The target is a UDP-glucose/GDP-mannose dehydrogenase C-terminal domain-containing protein from Cyanophyceae.

Target sequence: MIAVDKLQQSLKILKGKTIGLLGLTFKPDTDDMRDAPSLDLIQELNRLGAKVKAYDPIISQSGMRHGLTGVVVETDPERLADGCDALVLVTDWKQFEKLDYGKMAKSMEHNLFVDGRNFCDRKELEAAGFQYVGIGH

Starting nanobody, numbered sequentially along the chain: QVQLQESGGGLVQPGGSLRLSCAASGSISSNNWMGWYRQAPGKQREPVAISNRGGWRLYAEPVKGRFTISRDNAQNKVYLQMNSLKPEDTAVYYCWLFEPDLLDESWGQGTQVTVSS

Predicted starting complex, target first:
Amino acid sequence: MIAVDKLQQSLKILKGKTIGLLGLTFKPDTDDMRDAPSLDLIQELNRLGAKVKAYDPIISQSGMRHGLTGVVVETDPERLADGCDALVLVTDWKQFEKLDYGKMAKSMEHNLFVDGRNFCDRKELEAAGFQYVGIGH
Amino acid sequence: QVQLQESGGGLVQPGGSLRLSCAASGSISSNNWMGWYRQAPGKQREPVAISNRGGWRLYAEPVKGRFTISRDNAQNKVYLQMNSLKPEDTAVYYCWLFEPDLLDESWGQGTQVTVSS
Repeated sequence: MIAVDKLQQSLKILKGKTIGLLGLTFKPDTDDMRDAPSLDLIQELNRLGAKVKAYDPIISQSGMRHGLTGVVVETDPERLADGCDALVLVTDWKQFEKLDYGKMAKSMEHNLFVDGRNFCDRKELEAAGFQYVGIGH
Repeated sequence: QVQLQESGGGLVQPGGSLRLSCAASGSISSNNWMGWYRQAPGKQREPVAISNRGGWRLYAEPVKGRFTISRDNAQNKVYLQMNSLKPEDTAVYYCWLFEPDLLDESWGQGTQVTVSS
């Protein structure tokens, strides 16, 4: 699982770490048939001893929680970062372009950002204080 | 602005069925979710079923297997087929529309569903 590999390369041991997921659901029109949204990622992170927090505009706004175990769902995407050792972008929701990443970086234990979609601007995230890691690098 | 109008509520006996409809009008972005919430007397409003335009559907656990959400995207309508109704399904049912790119949430006025013998 590429996102877990990137997390391990930077954080080494994930036990006791807190990982924040930006996105859980897939967007309309995606052809990616492998996921129910990030459930495998959550399960693997939990198996490795990590704590998982997540924000997704559909899940967080709707209050739907059924089938989601091993993850704390946040209702404010900027508070997702509080106490996290890393953020992982899972779903490329457009509102994630408008987050105050500088504020988020200040609240984190480690400023690792794994962009699982290569969606965000590397220079913008690095200027905000993140160590930016894309997939395929 | 988005307006939502529900219909199809009513009184039904336990084990019966109802079909709710909701029509959305106004300026609606293509990336939207529609669905249904309900509020029983003295309780907080809770989600029941939601769906995007692509047919991805999520259900609350108490209604799984009994309720089916569907959409007519051309007419911007959402439906809730409610089968095997129980007295605990008694509530005002609200149509819900959410535009995640705008973080805009819209609600209908609600339609009463009463399940009683």

All the structures and effects described here are computed predictions for the binding interface, not measurements.

## Candidate 1: position 52

Mutating N to T at position 52 makes the nanobody's predicted binding far worse. In the starting design, N52 sits in CDR2 and only grazes target P28. Threonine is shorter and branches close to the backbone, and with it the model cannot place the nanobody reliably. So light a contact doesn't explain so large a loss. The starting design remains the running best.

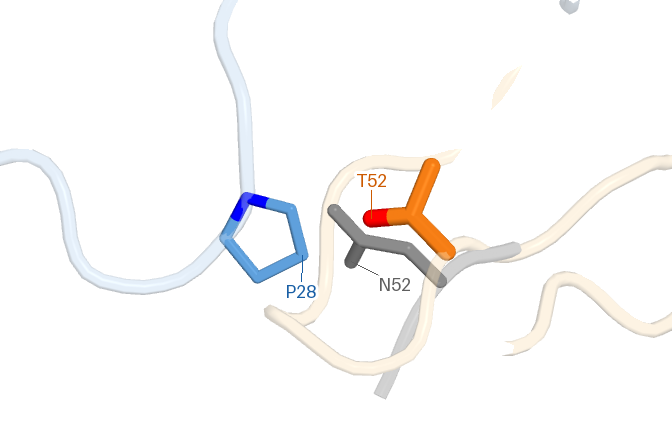
N to T at position 52 near target P28, overlaid on the earlier pose, with the old side chain gray, the new one orange and target residues blue. Each close-up shows one of several predicted models, with close polar atoms joined by dashes; the text follows the consensus of the predictions, so the two can differ.

## Candidate 2: position 52

The N to V substitution at position 52 sharply reduces predicted affinity. Valine has roughly threonine's shape without the hydroxyl, and it too leaves no dependable binding pose. Perhaps a branched residue suits this loop poorly as it currently sits against target P28. The mutation is dropped.

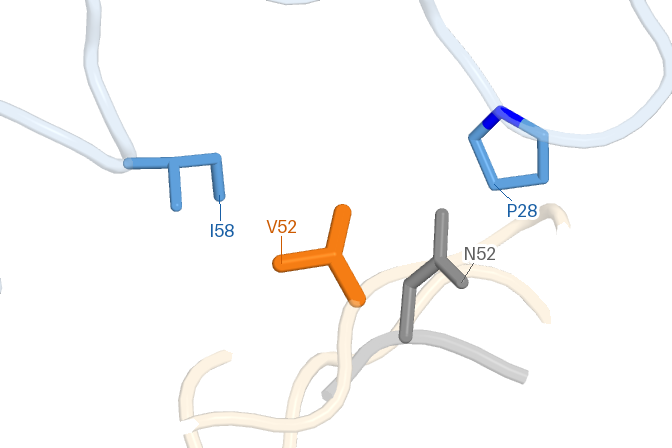
N to V at position 52, overlaid on the earlier pose, with target P28 and I58.

## Candidate 3: positions 56, 101 and 103

Together, W to M at position 56, D to Y at position 101 and L to I at position 103 make for a better predicted binder. In CDR2, W56 lay against target T25 and F26, and the slimmer methionine keeps only F26. In CDR3, D101 merely brushed target W93 and K94, whereas Y101 packs against P28 and W93. Binder position 103 stays at the fringe.

Binder W33 also picks up target P28, while binder F98 loses P57 and binder E105 stops packing on Q61. An aromatic ring plausibly suits a proline and a tryptophan better than a carboxylate does, but no mutation can be credited individually. All three carry forward in the new running best.

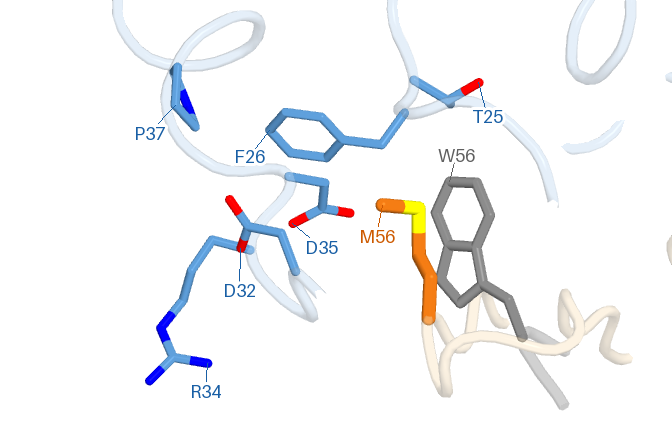
W to M at position 56, with target T25, F26, R34 and D35 among the surrounding residues.

## Candidate 4: positions 33, 98 and 101

Changing W to V at position 33, F to L at position 98 and Y to M at position 101 makes the nanobody bind worse in the prediction. V33, in CDR1, keeps target I58 but no longer reaches P28. L98, in CDR3, keeps target Q61 but loses I58, and M101 holds target W93 while trading P28 for K94.

Binder P100 also leaves target I58, and binder L58 and Y59 let go of H66. Gains elsewhere, including a backbone hydrogen bond from binder R53 to target P28, apparently don't make up for this. Removing three aromatic rings may thin the packing too much. None of the mutations is kept.

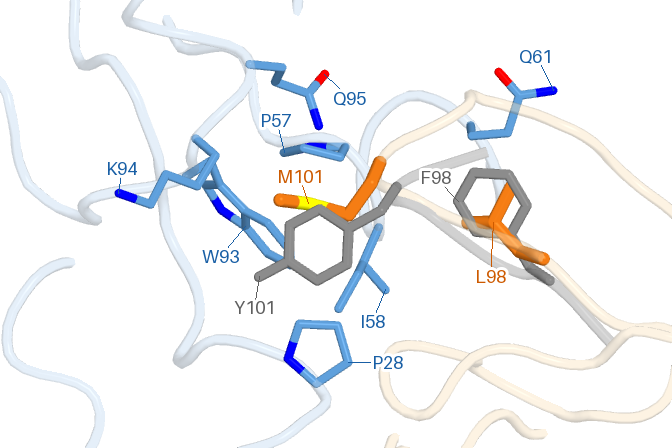
Y to M at position 101 and F to L at position 98, with target P28, I58, Q61, W93 and K94.

## Candidate 5: positions 53, 54 and 59

The CDR2 substitutions R to H at position 53, G to K at position 54 and Y to W at position 59 greatly reduce predicted affinity. Binder R53 and G54 only skimmed the target loop around P28, and binder Y59 hydrogen-bonded through its backbone to target H66. No trustworthy pose remains. Losing glycine's flexibility could matter, but the effects can't be separated, and the set is discarded.

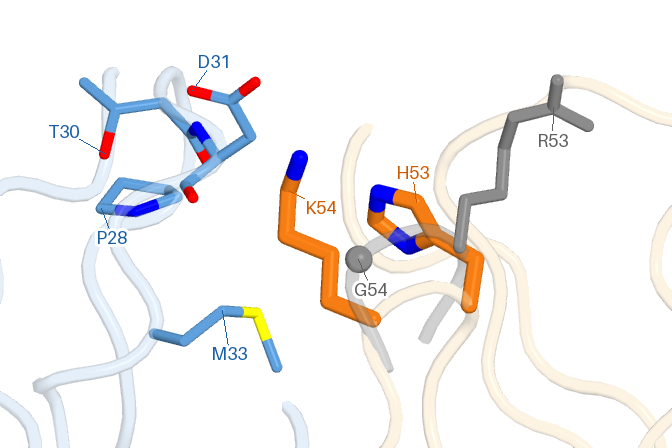
G to K at position 54 and R to H at position 53, with target P28, T30, D31 and M33.

## Candidate 6: positions 52, 98 and 100

Combining N to D at position 52, F to D at position 98 and P to T at position 100 makes for a much worse predicted binder. In the running best, N52 hydrogen-bonds to the backbone of target K27 and packs on P28. Binder F98 and P100 share target I58, and reach Q61 and W93 respectively.

The mutant has no settled pose. Aspartate lacks asparagine's hydrogen-bond donor, and a charge at 98 with a polar residue at 100 probably suits the hydrophobic patch badly. The running best stands.

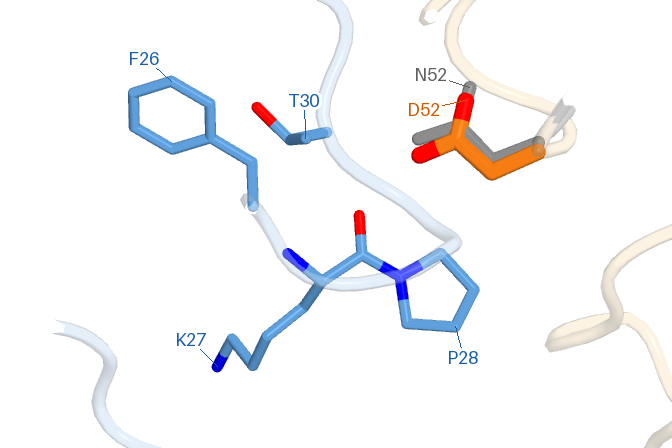
N to D at position 52, overlaid on the earlier pose, with target F26, K27, P28 and T30.

## Candidate 7: position 52

Mutating N to T at position 52, this time in the design from candidate 3, makes predicted binding far worse. The model again finds no convincing placement. In this pose, threonine may be too short to reproduce asparagine's hydrogen bond to the target K27 backbone. N52 stays.

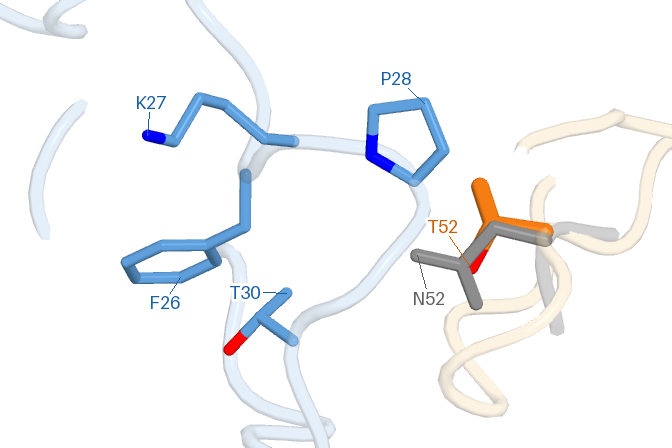
N to T at position 52, overlaid on the earlier pose, with target F26, K27, P28 and T30.

## Candidate 8: position 103

The I to D substitution at position 103 strongly reduces predicted affinity. Binder I103 has only glancing contact with target Q61 and Q95, yet aspartate leaves the pose unresolved. The contacts don't account for this, although extra negative charge might disturb CDR3, which already carries D104 and E105. The mutation is dropped.

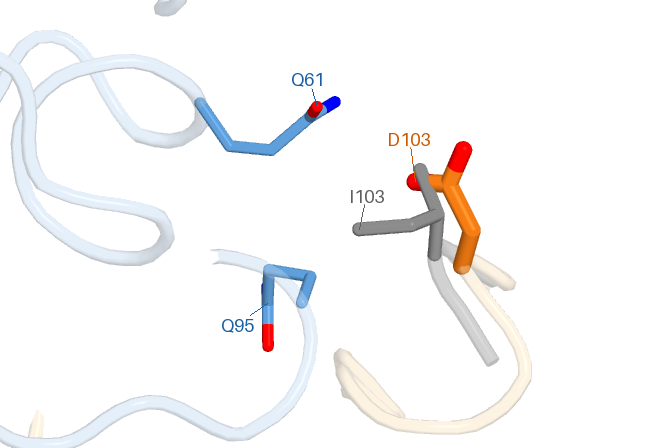
I to D at position 103, overlaid on the earlier pose, with target Q61 and Q95.

## Candidate 9: positions 54, 56 and 98

Against this target, G to P at position 54, M to K at position 56 and F to Y at position 98 make for a far worse predicted binder. No reliable complex emerges. Proline restricts the CDR2 backbone, lysine puts a charge where methionine packed on target F26, and tyrosine adds a hydroxyl to the ring lying on target I58 and Q61. Any of these could be responsible, and none is kept.

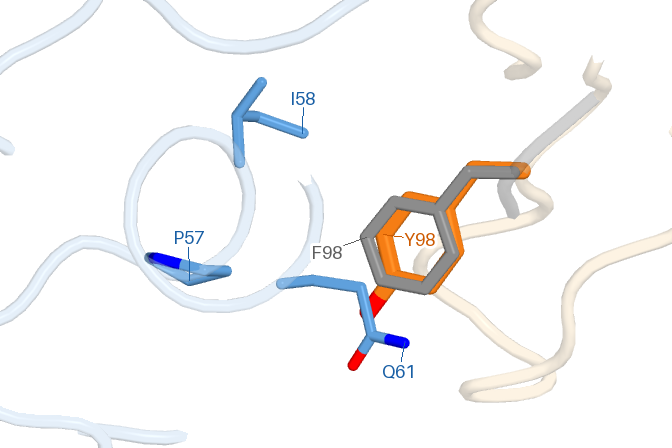
F to Y at position 98, overlaid on the earlier pose, with target P57, I58 and Q61.

## Candidate 10: position 98

Changing F to L at position 98 alone makes the nanobody's modelled binding far worse, with no dependable pose. Leucine is still hydrophobic, so the broad, flat ring seems to be what fits against target I58 and Q61. Candidate 4 had the same mutation and kept a pose, so the size of the penalty appears to depend on context. F98 stays.

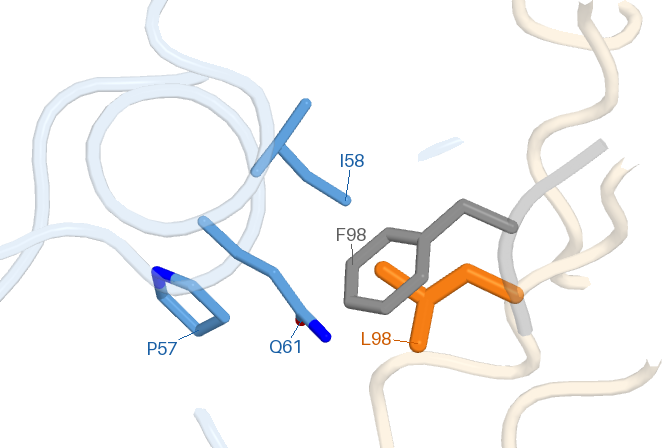
F to L at position 98, with target P57, I58 and Q61.

## Candidate 11: positions 52, 54 and 98

The substitutions N to R at position 52, G to Y at position 54 and F to M at position 98 cut predicted affinity severely. The model cannot settle on a pose. Two large side chains may crowd CDR2 where it meets target K27 and P28, while the ring against target I58 and Q61 disappears. Their shares of the loss are unknown, and the running best is unchanged.

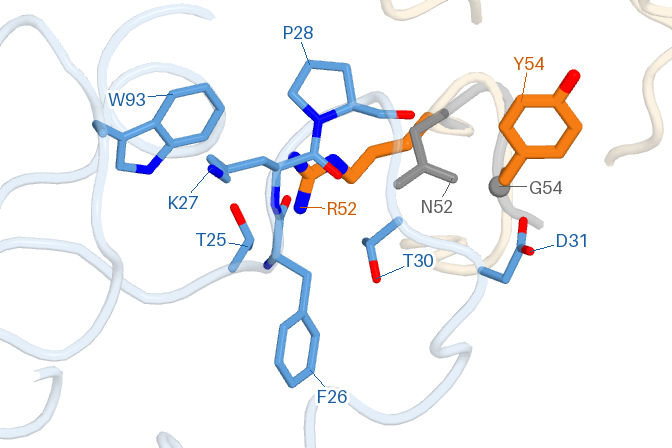
N to R at position 52 and G to Y at position 54, overlaid on the earlier pose, with target F26, K27, P28 and D31.

## Candidate 12: position 105

E to V at position 105 makes for an essentially unchanged predicted binder. This CDR3 glutamate hydrogen-bonded to target Q61, and valine packs against the same residue instead. Binder L58 gains target F26, and binder E61 gains a hydrogen bond to the target G67 backbone. The original bond thus looks replaceable, but E105 is retained.

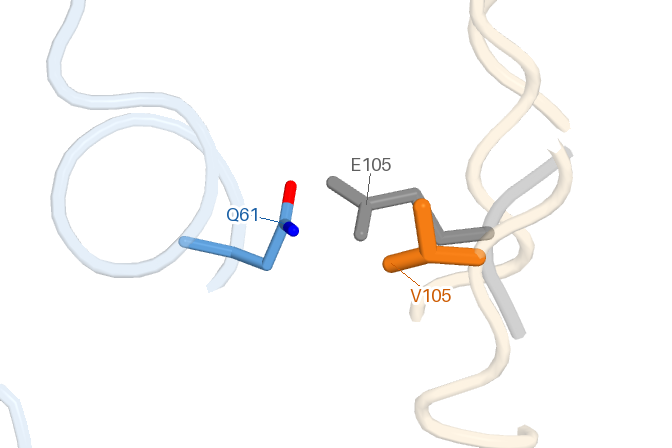
E to V at position 105, with target Q61.

## Candidate 13: position 103

Mutating I to M at position 103 makes the nanobody bind better in the prediction. The longer, unbranched side chain still just brushes target Q61 and Q95, and now skims Y55 and P57 too. Over in CDR2, binder R53 gains a backbone-to-backbone hydrogen bond with target P28. Methionine may follow this edge of the site more easily, though such faint contacts are only a partial explanation. This becomes the running best.

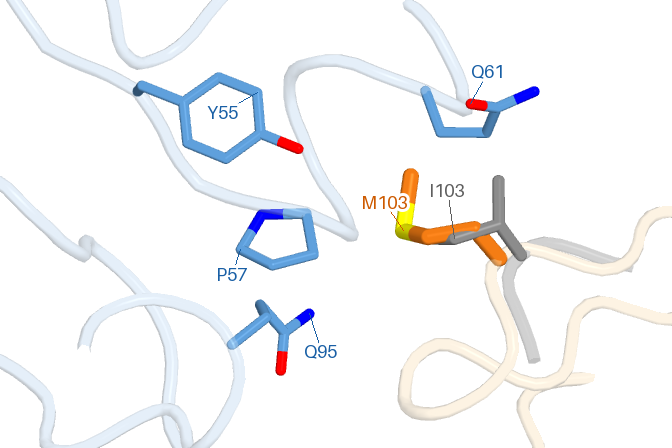
I to M at position 103, with target Y55, P57, Q61 and Q95.

## Candidate 14: position 33

The W to G substitution at position 33 enhances predicted affinity. The tryptophan packed on target I58, which glycine hardly reaches, and the whole nanobody shifts. Binder N31 moves from target P28 to W93, binder I50 gains S62, and binder M56 gains I59. Binder N52 gives up its hydrogen bonds to the target backbone at K27 and P28.

The likely reading is that the bulky ring held the nanobody in a less favorable position. Valine here, in candidate 4, came with two other mutations and so doesn't test that idea. G33 carries forward in the new running best.

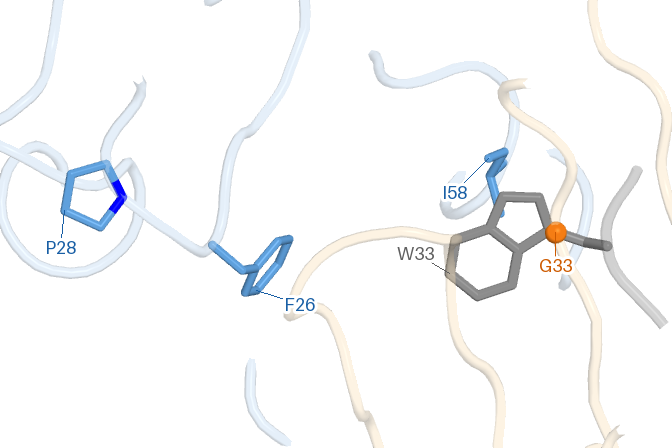
W to G at position 33, with target F26, P28 and I58.

## Candidate 15: positions 32, 54 and 98

Together, N to F at position 32, G to Y at position 54 and F to L at position 98 make for a much worse predicted binder. F32, in CDR1, loses the slight contact asparagine had with target I58. Y54 packs on target T91 and W93 and hydrogen-bonds to D92, where glycine had no consistent contact. L98 keeps target I58 and Q61 but loses P57.

Binder M103 gains packing on target Q61, but binder L58, E61 and P100 lose target L68, H66 and I58 respectively. The new contacts may come at the expense of the established interface. The set is discarded.

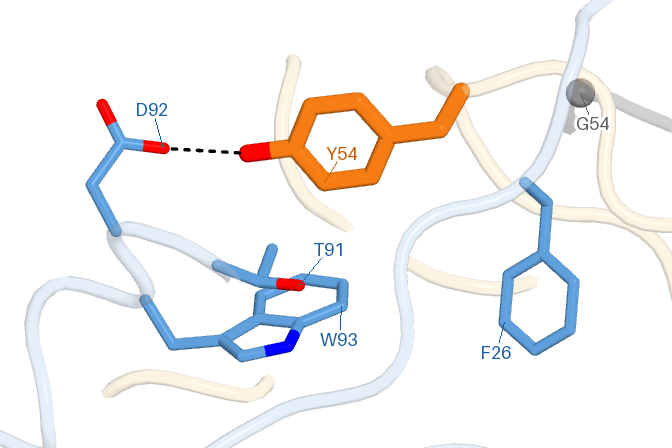
G to Y at position 54, with target F26, T91, D92 and W93.

## Candidate 16: position 54

Changing G to Y at position 54 alone makes predicted binding worse. This time the tyrosine only grazes target F26 and K27. No lost contact explains the decline, so my guess is that the CDR2 turn prefers glycine's backbone freedom, which would fit every replacement tried here. G54 stays.

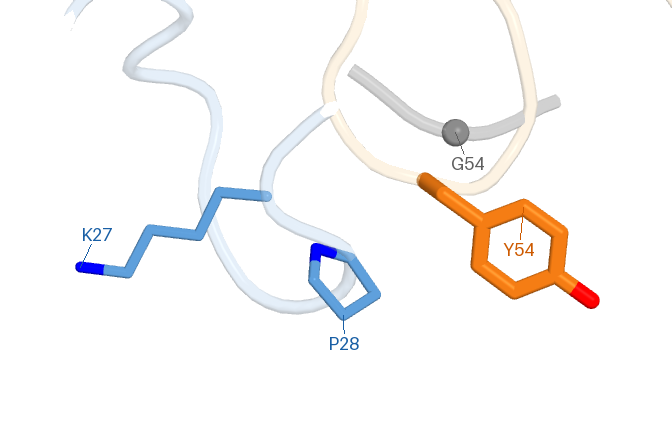
G to Y at position 54, with target K27 and P28.

## Candidate 17: positions 30, 32 and 52

The substitutions S to G at position 30, N to F at position 32 and N to T at position 52 enhance predicted affinity. Binder position 30 has no lasting target contact either way, and position 32 still only brushes target I58. But where N52 grazed I58, T52 packs on target T25 and hydrogen-bonds to D35.

The pose shifts again. Binder N31 leaves target W93 to pack on F26 and I58 and hydrogen-bond to the F26 backbone. Binder M56 leaves target F26, and binder Y37 loses its bond to the S62 backbone.

Threonine was heavily penalized in candidates 1 and 7, when W33 was still present. Here N52 has already lost its bond to target K27, and a short hydroxyl-bearing side chain plausibly suits the new setting beside D35. The CDR1 mutations may contribute too, and all three are kept.

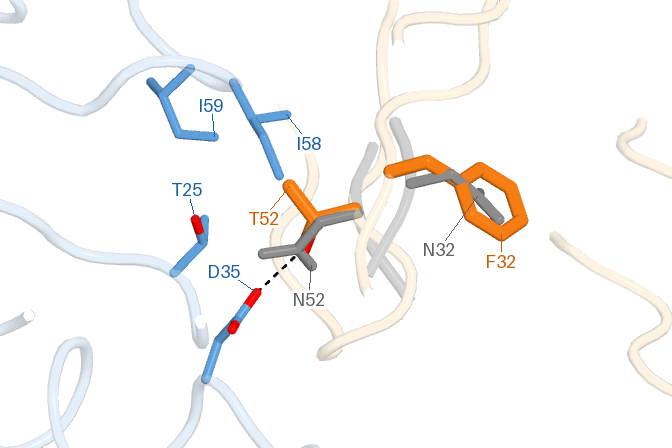
N to T at position 52 and N to F at position 32, with the old binder overlaid on the new pose beside target T25, D35, I58 and I59.

## What the predictions favor

Candidate 17 is the best design overall, with a confidently modelled interface and far better predicted binding than the start. It differs from the start by G30, F32, G33, T52, M56, Y101 and M103.

Final sequence: QVQLQESGGGLVQPGGSLRLSCAASGSISGNFGMGWYRQAPGKQREPVAISTRGGMRLYAEPVKGRFTISRDNAQNKVYLQMNSLKPEDTAVYYCWLFEPYLMDESWGQGTQVTVSS

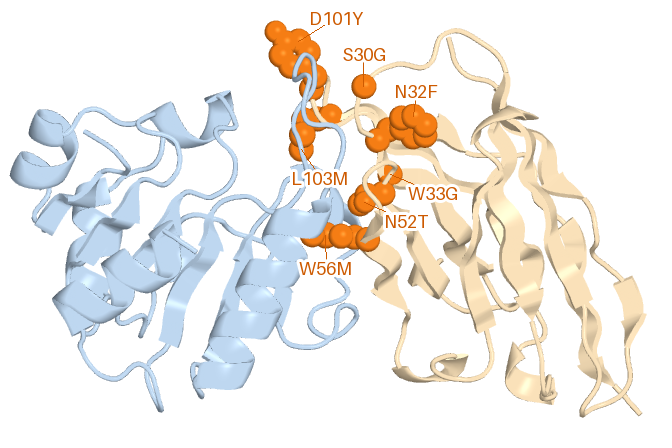
The final complex, with the target pale blue, the binder pale orange and the side chains that differ from the start as orange spheres.

The predictions favor close packing around target I58, supplied by binder N31, F98 and P100. Position 98 wants phenylalanine, which also meets target Q61 alongside binder W96 and E105, while P100 reaches target W93. Hydrophobic side chains cover the neighboring surface: binder M56 lies on target L24, D35, L39 and I59, binder L58 on I59, G67 and L68, and binder P47 and I50 on M64.

The polar anchors rely largely on backbone groups. Binder T52 and the backbone of G54 bond to target D35, while binder N31, Y59 and K64 bond to the target backbone at F26, G67 and H66 respectively. Glycine is favored over tryptophan at binder position 33, and methionine over isoleucine at 103, while 105 tolerated valine when tried.

The changes to avoid are replacing F98, putting a bulky residue at 54, placing aspartate at 103, and swapping N52 while the pose still uses it against the target's K27–P28 loop. Once the pose moves, a previously unfavorable residue can be worth another look.